# Designing a nanobody against a MerR family regulator

The target is a MerR family transcriptional regulator from Flavobacteriaceae.

Target sequence: MDTQLIHLNDFCTSYEIEITFITELYNYDIIELKRVDDHQFIPLEELPKVEKMVRLHQDLNINIEGLEAVHQLLERNSAMQEELRLLKQKLNRLDAI

Starting nanobody, numbered sequentially along the chain: QVQLVESGGGLVQAGGSLRLSCAASGFTVSDYYMAWYRQAPGKQRELVAAILTSGTAAYADFVKGRFTISRGNAKNTVYLQMNSLSVEDTAVYYCATDLDLFSLGLPNYWGQGTQVTVSS

All structures and binding effects here are model predictions, and experiments might show something different.

Step 1. Changing Thr53 to Val in the binder's CDR2 loop leaves predicted affinity about level. Threonine hydrogen bonds to target Glu51, while valine, similar in shape but without a hydroxyl, has a backbone hydrogen bond with target Tyr15 instead. One contact may offset the other, and the starting design remains the running best.

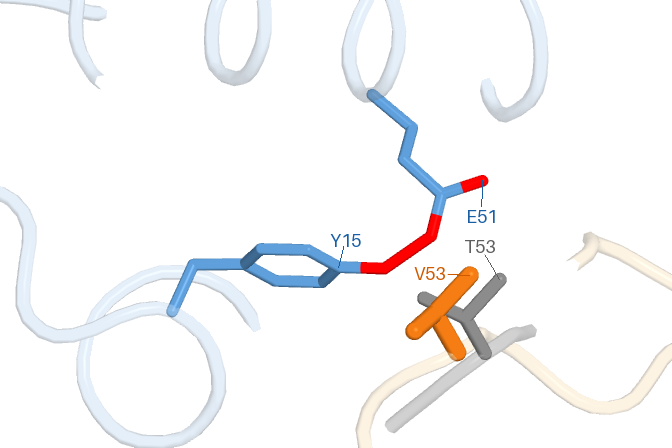
Thr53 to Val, with the old side chain in gray, the new one in orange, and target Tyr15 and Glu51 in blue. Each close-up shows one of several predicted models, with close polar atoms joined by dashes; some don't hold up in repeat predictions, and the text doesn't count them.

Step 2. Thr53 to Met, together with Ser103 to Tyr and Leu104 to Glu in CDR3, is predicted to be harmful. The original residues hydrogen bond to target Glu51 and Lys52 and lie against Leu74 and Glu75. The variant cannot be placed reliably, so repulsion between its new glutamate and target Glu75 is only a guess.

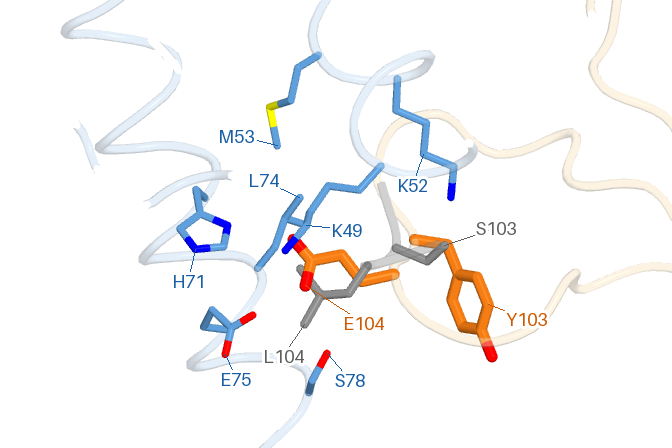
Leu104 to Glu and Ser103 to Tyr, near target Lys52, Leu74 and Glu75.

Step 3. Leu52 to Phe and Tyr59 to Val, both in CDR2, are predicted to be harmless but bring no gain, so neither is kept. Phenylalanine still meets target Leu47, while trading Phe11 and Tyr15 for Pro48 and Glu51. Valine gives up a backbone hydrogen bond with target Gln4, though binder Asp61 now rests against that residue.

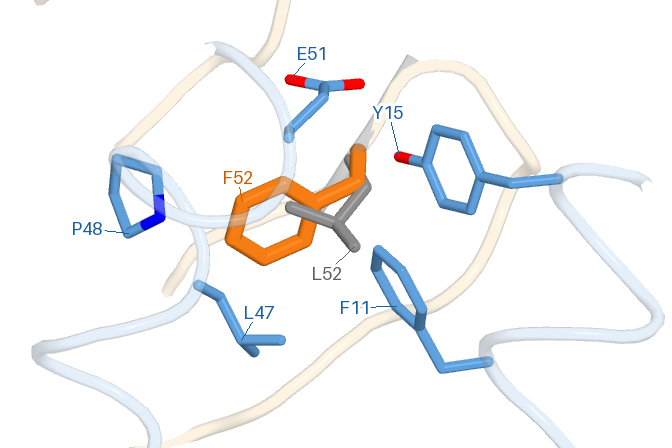
Leu52 to Phe among target Phe11, Tyr15, Leu47, Pro48 and Glu51.

Step 4. With Tyr33 to Phe in CDR1, plus Leu52 to Arg and Ser54 to Tyr in CDR2, predicted affinity falls steeply. The old side chains cover target Phe11, Tyr15, Leu47 and Pro48, and no dependable pose emerges for the new ones. A charged arginine may suit this largely hydrophobic patch poorly, but the changes cannot be separated.

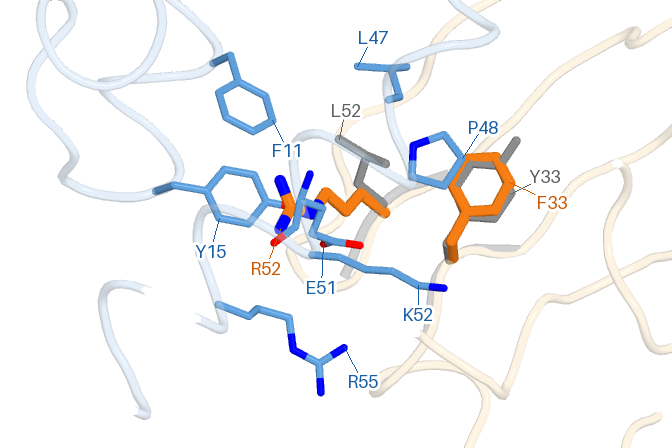
Leu52 to Arg and Tyr33 to Phe, overlaid on the earlier pose beside target Phe11, Tyr15, Leu47 and Pro48.

Step 5. Leu99 to Ile in CDR3 raises predicted affinity and becomes part of the running best. Neither side chain keeps steady contact with the target, so the contacts do not explain the gain. Isoleucine branches closer to the backbone and might influence the shape of the loop.

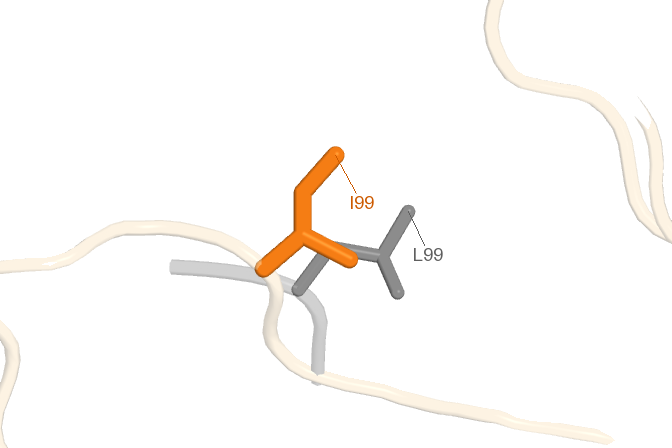
Leu99 to Ile, with no target residue close enough to draw.

Step 6. Ser54 to Ala and Thr56 to His in CDR2 arrive with Asp98 to Thr in CDR3, and predicted affinity falls. Alanine stays on target Tyr15, while histidine reaches Ile6 and hydrogen bonds to Ser14, which threonine only grazes. However, the salt bridge from binder Asp98 to target Lys52 disappears, a loss that may outweigh those additions.

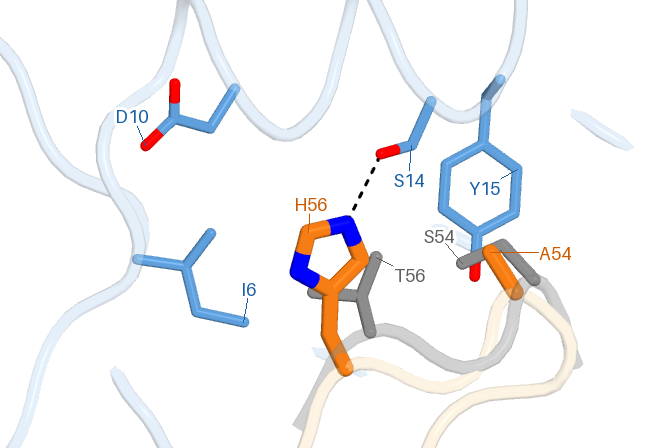
Thr56 to His and Ser54 to Ala beside target Ile6, Asp10, Ser14 and Tyr15.

Step 7. The combination of Thr53 to Ser, Thr56 to Leu and Leu104 to Arg is predicted to be helpful, and all three carry forward. Serine preserves the hydroxyl and the hydrogen bonds to target Tyr15 and Glu51. The new leucine spreads across target Ile6, Phe11 and Ser14. Arginine retains contact with target Leu74 while adding a salt bridge to Glu75 and a hydrogen bond to Ser78. Any of the three could contribute.

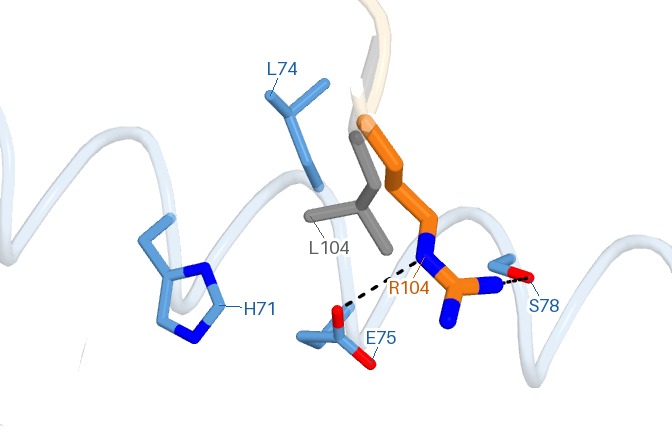
Leu104 to Arg beside target His71, Leu74, Glu75 and Ser78.

Step 8. Tyr33 to His, with Leu101 to Tyr and Gly105 to Gln in CDR3, sends predicted affinity sharply down. Histidine and tyrosine add hydrogen bonds to target Glu51 and Asp59, respectively, but glutamine finds no steady partner. Binder Asp31 loses its bond to target Arg55, and binder Arg104 leaves target Leu74. These mixed gains and losses point to no single cause.

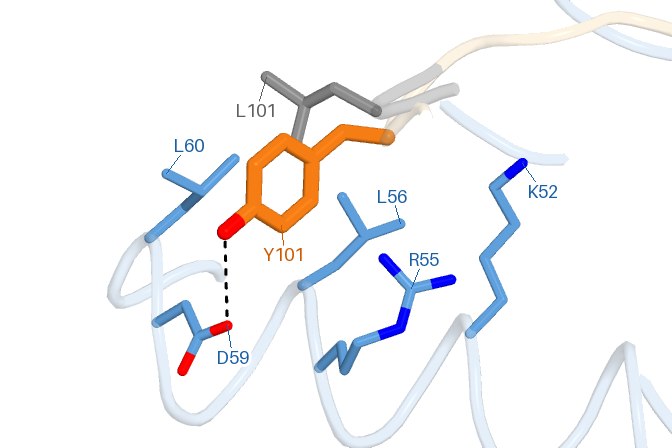
Leu101 to Tyr near target Arg55, Leu56, Asp59 and Leu60.

Step 9. On its own, Gly105 to Leu is predicted to be harmful. Glycine only skims target Pro48 and Lys52, whereas leucine settles against Lys49, Leu74 and Glu75. Elsewhere, binder Asp31, Leu52 and Leu101 lose contacts with target Arg55, Glu51 and Leu60, respectively. Making room for the side chain may disturb the wider fit.

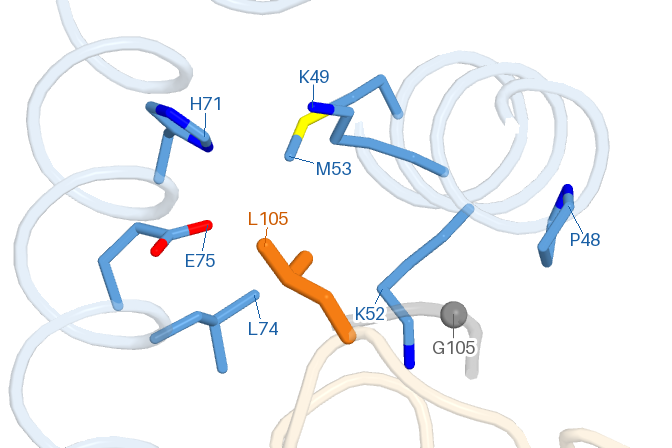
Gly105 to Leu near target Pro48, Lys49, Lys52, Leu74 and Glu75.

Step 10. Returning Arg104 to Leu lowers predicted affinity, so arginine stays. Leucine lies against target Lys49, Leu74 and Glu75, but it cannot form the salt bridge to Glu75 or the side-chain hydrogen bond to Ser78. This reversal isolates one part of step 7 and suggests that arginine's charged, polar tip is useful here.

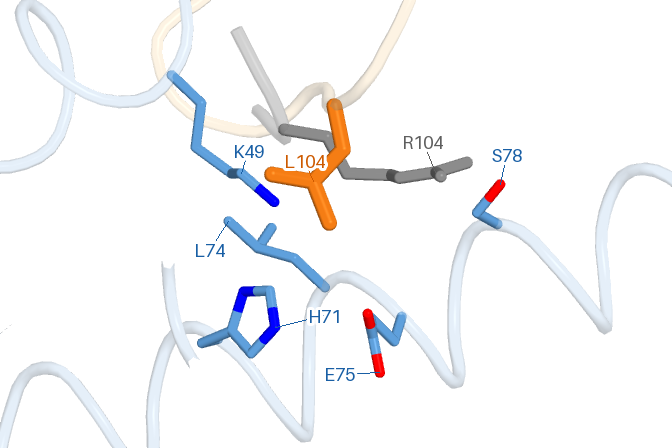
Arg104 to Leu beside target Lys49, Leu74, Glu75 and Ser78.

Step 11. When Gly105 to Leu is paired with Leu106 to Gly, predicted affinity rises, giving a new running best. Binder Leu105 meets target Lys49, Leu74 and Glu75 as in step 9, and now also reaches His71 and makes a backbone hydrogen bond with Ser78. Position 106 has no lasting target contact before or after, yet it is all that separates this sequence from step 9. A flexible glycine there may let the loop seat its neighbor more comfortably.

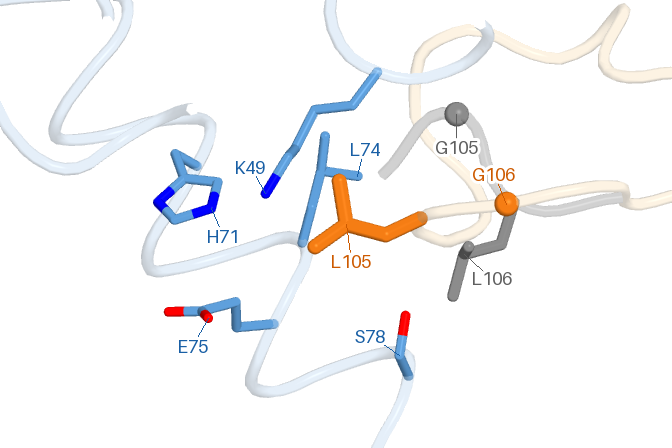
Gly105 to Leu and Leu106 to Gly near target Lys49, His71, Leu74, Glu75 and Ser78, with the earlier binder overlaid on the variant's pose.

Step 12. Tyr59 to Lys in CDR2, with Asp100 to Glu and Leu105 to Tyr in CDR3, is predicted to be harmful. Lysine gains a salt bridge to target Asp2 but loses the backbone pairing with Gln4. Glutamate preserves the backbone bond to target Lys52. Tyrosine touches more of the target and hydrogen bonds to its His71, while dropping the backbone bond to Ser78. The lost backbone bonds may matter more than the added contacts.

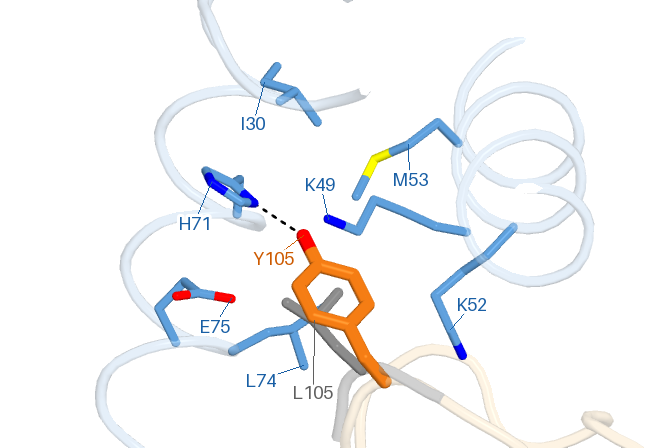
Leu105 to Tyr among target Lys49, Lys52, Met53, His71, Leu74 and Glu75.

Step 13. Three CDR2 changes, Leu52 to Ser, Ser54 to Leu and Tyr59 to Glu, bring a large fall in predicted affinity. Binder Leu52 spans target Ile6, Phe11, Tyr15, Leu47 and Glu51, of which serine reaches only Leu47. The new leucine still touches target Tyr15, and glutamate keeps the backbone pairing with target Thr3 and Gln4. Lost hydrophobic coverage at position 52 is therefore a likely cause, though it is not tested alone.

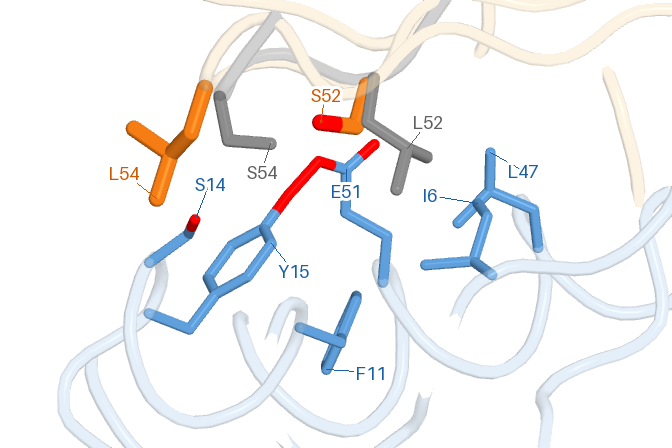
Leu52 to Ser and Ser54 to Leu near target Ile6, Phe11, Ser14, Tyr15 and Leu47.

Step 14. Ser54 to Gly and Ala58 to Gly, both in CDR2, are predicted to be very harmful. Serine rests on target Tyr15 and alanine on Ile6 and Leu44, while the glycines hardly reach the surface. Removing these small side chains probably leaves gaps and may also loosen the backbone.

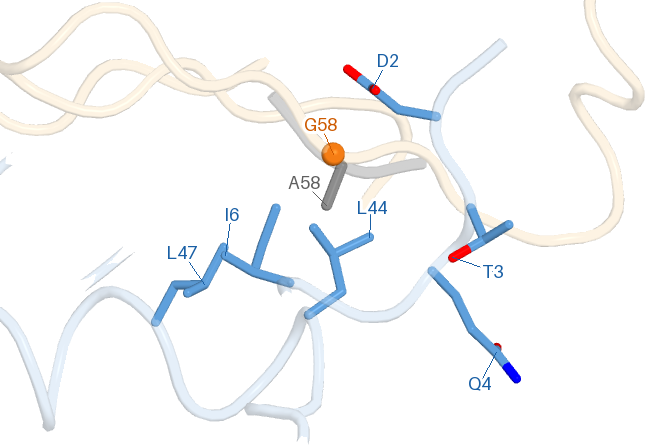
Ala58 to Gly near target Thr3, Ile6, Leu44 and Leu47.

Step 15. After Tyr59 to Ser and Asp98 to Ile, predicted affinity drops a long way. Serine hydrogen bonds to target Gln4, but the backbone pairing with Thr3 and Gln4 is gone. Isoleucine contacts target Pro48 and Arg55 at the cost of the Lys52 salt bridge. That loss echoes step 6, although other changes accompany it both times.

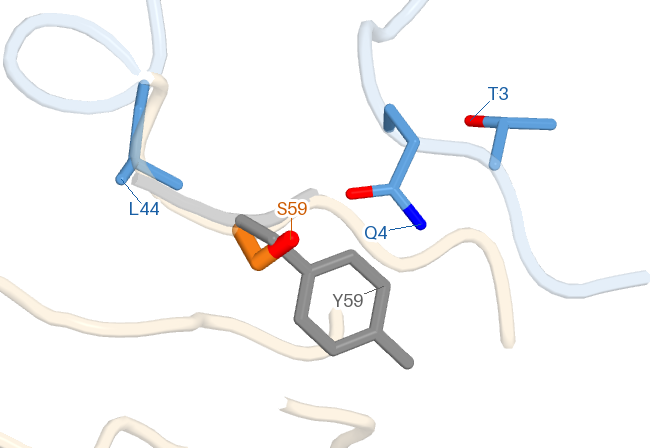
Tyr59 to Ser beside target Thr3, Gln4 and Leu44.

Step 16. Ala58 to Gly by itself makes predicted affinity fall sharply. The close fit against target Ile6 and Leu44 fades to a glancing touch, and new contacts with target Ser14 elsewhere do not compensate. Losing this one methyl group could thus account for step 14, whether through poorer packing or greater flexibility.

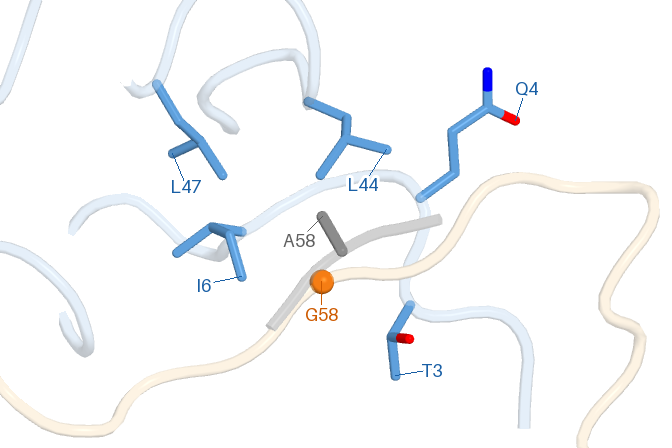
Ala58 to Gly with target Thr3, Gln4, Ile6, Leu44 and Leu47.

Step 17. Asp31 to Lys in CDR1, combined with Leu101 to Trp and Leu105 to Tyr, is predicted to be strongly harmful. Lysine loses the backbone bond to target Arg55 and brings a like charge near it. The aromatic rings touch more target residues than the leucines do, but binder Tyr33 and Ser53 lose backbone bonds to target Glu51. Repulsion, crowding or both could be responsible.

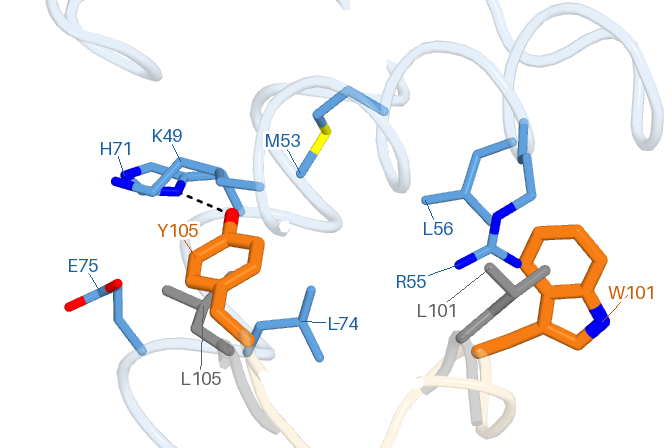
Leu105 to Tyr and Leu101 to Trp near target Lys49, Arg55, Leu56, His71 and Leu74.

The overall best is the design from step 11, with a confidently modelled interface and a predicted affinity far above that of the start. It carries Thr53 to Ser, Thr56 to Leu, Leu99 to Ile, Leu104 to Arg, Gly105 to Leu and Leu106 to Gly.

Final sequence: QVQLVESGGGLVQAGGSLRLSCAASGFTVSDYYMAWYRQAPGKQRELVAAILSSGLAAYADFVKGRFTISRGNAKNTVYLQMNSLSVEDTAVYYCATDIDLFSRLGPNYWGQGTQVTVSS

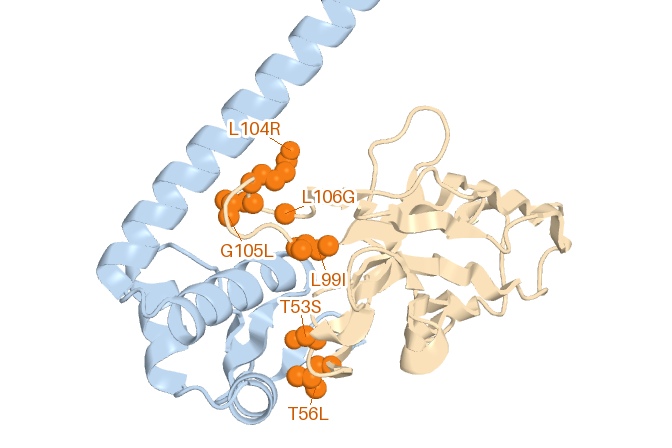
The final complex, with the target in pale blue, the binder in pale orange and the side chains that differ from the start as orange spheres.

Against this target, the predictions favor a CDR2 that fits aliphatic side chains onto the patch formed by target Ile6, Phe11, Tyr15, Leu44 and Leu47. The clearest case is binder Ala58, where glycine is costly. Leucine serves at positions 52 and 56, and phenylalanine appears tolerable at 52. Alongside them, binder Ser53 hydrogen bonds to target Tyr15 and Glu51, and binder Tyr59 pairs with the backbone of target Thr3 and Gln4, though early variants tolerate valine at either position.

In CDR3, the predictions favor arginine over leucine at 104. It first pairs with target Glu75, but in the final model it lies against Ser78 and hydrogen bonds to Gln81, so its value may extend beyond one salt bridge. Binder Leu105 fits against target Lys49, His71, Leu74 and Glu75, with a predicted benefit only when glycine follows it. Isoleucine is preferred at 99 despite making no steady contact, and an acid at 98, facing target Lys52, seems worth keeping.

The predictions disfavor variants with serine or arginine at binder position 52, lysine at 31, glutamate at 104, or large aromatic rings at 101 and 105, although that evidence comes from combined changes. Several disfavored variants add contacts locally while losing others farther away, so a new side chain is best judged by its effect on the whole modelled interface.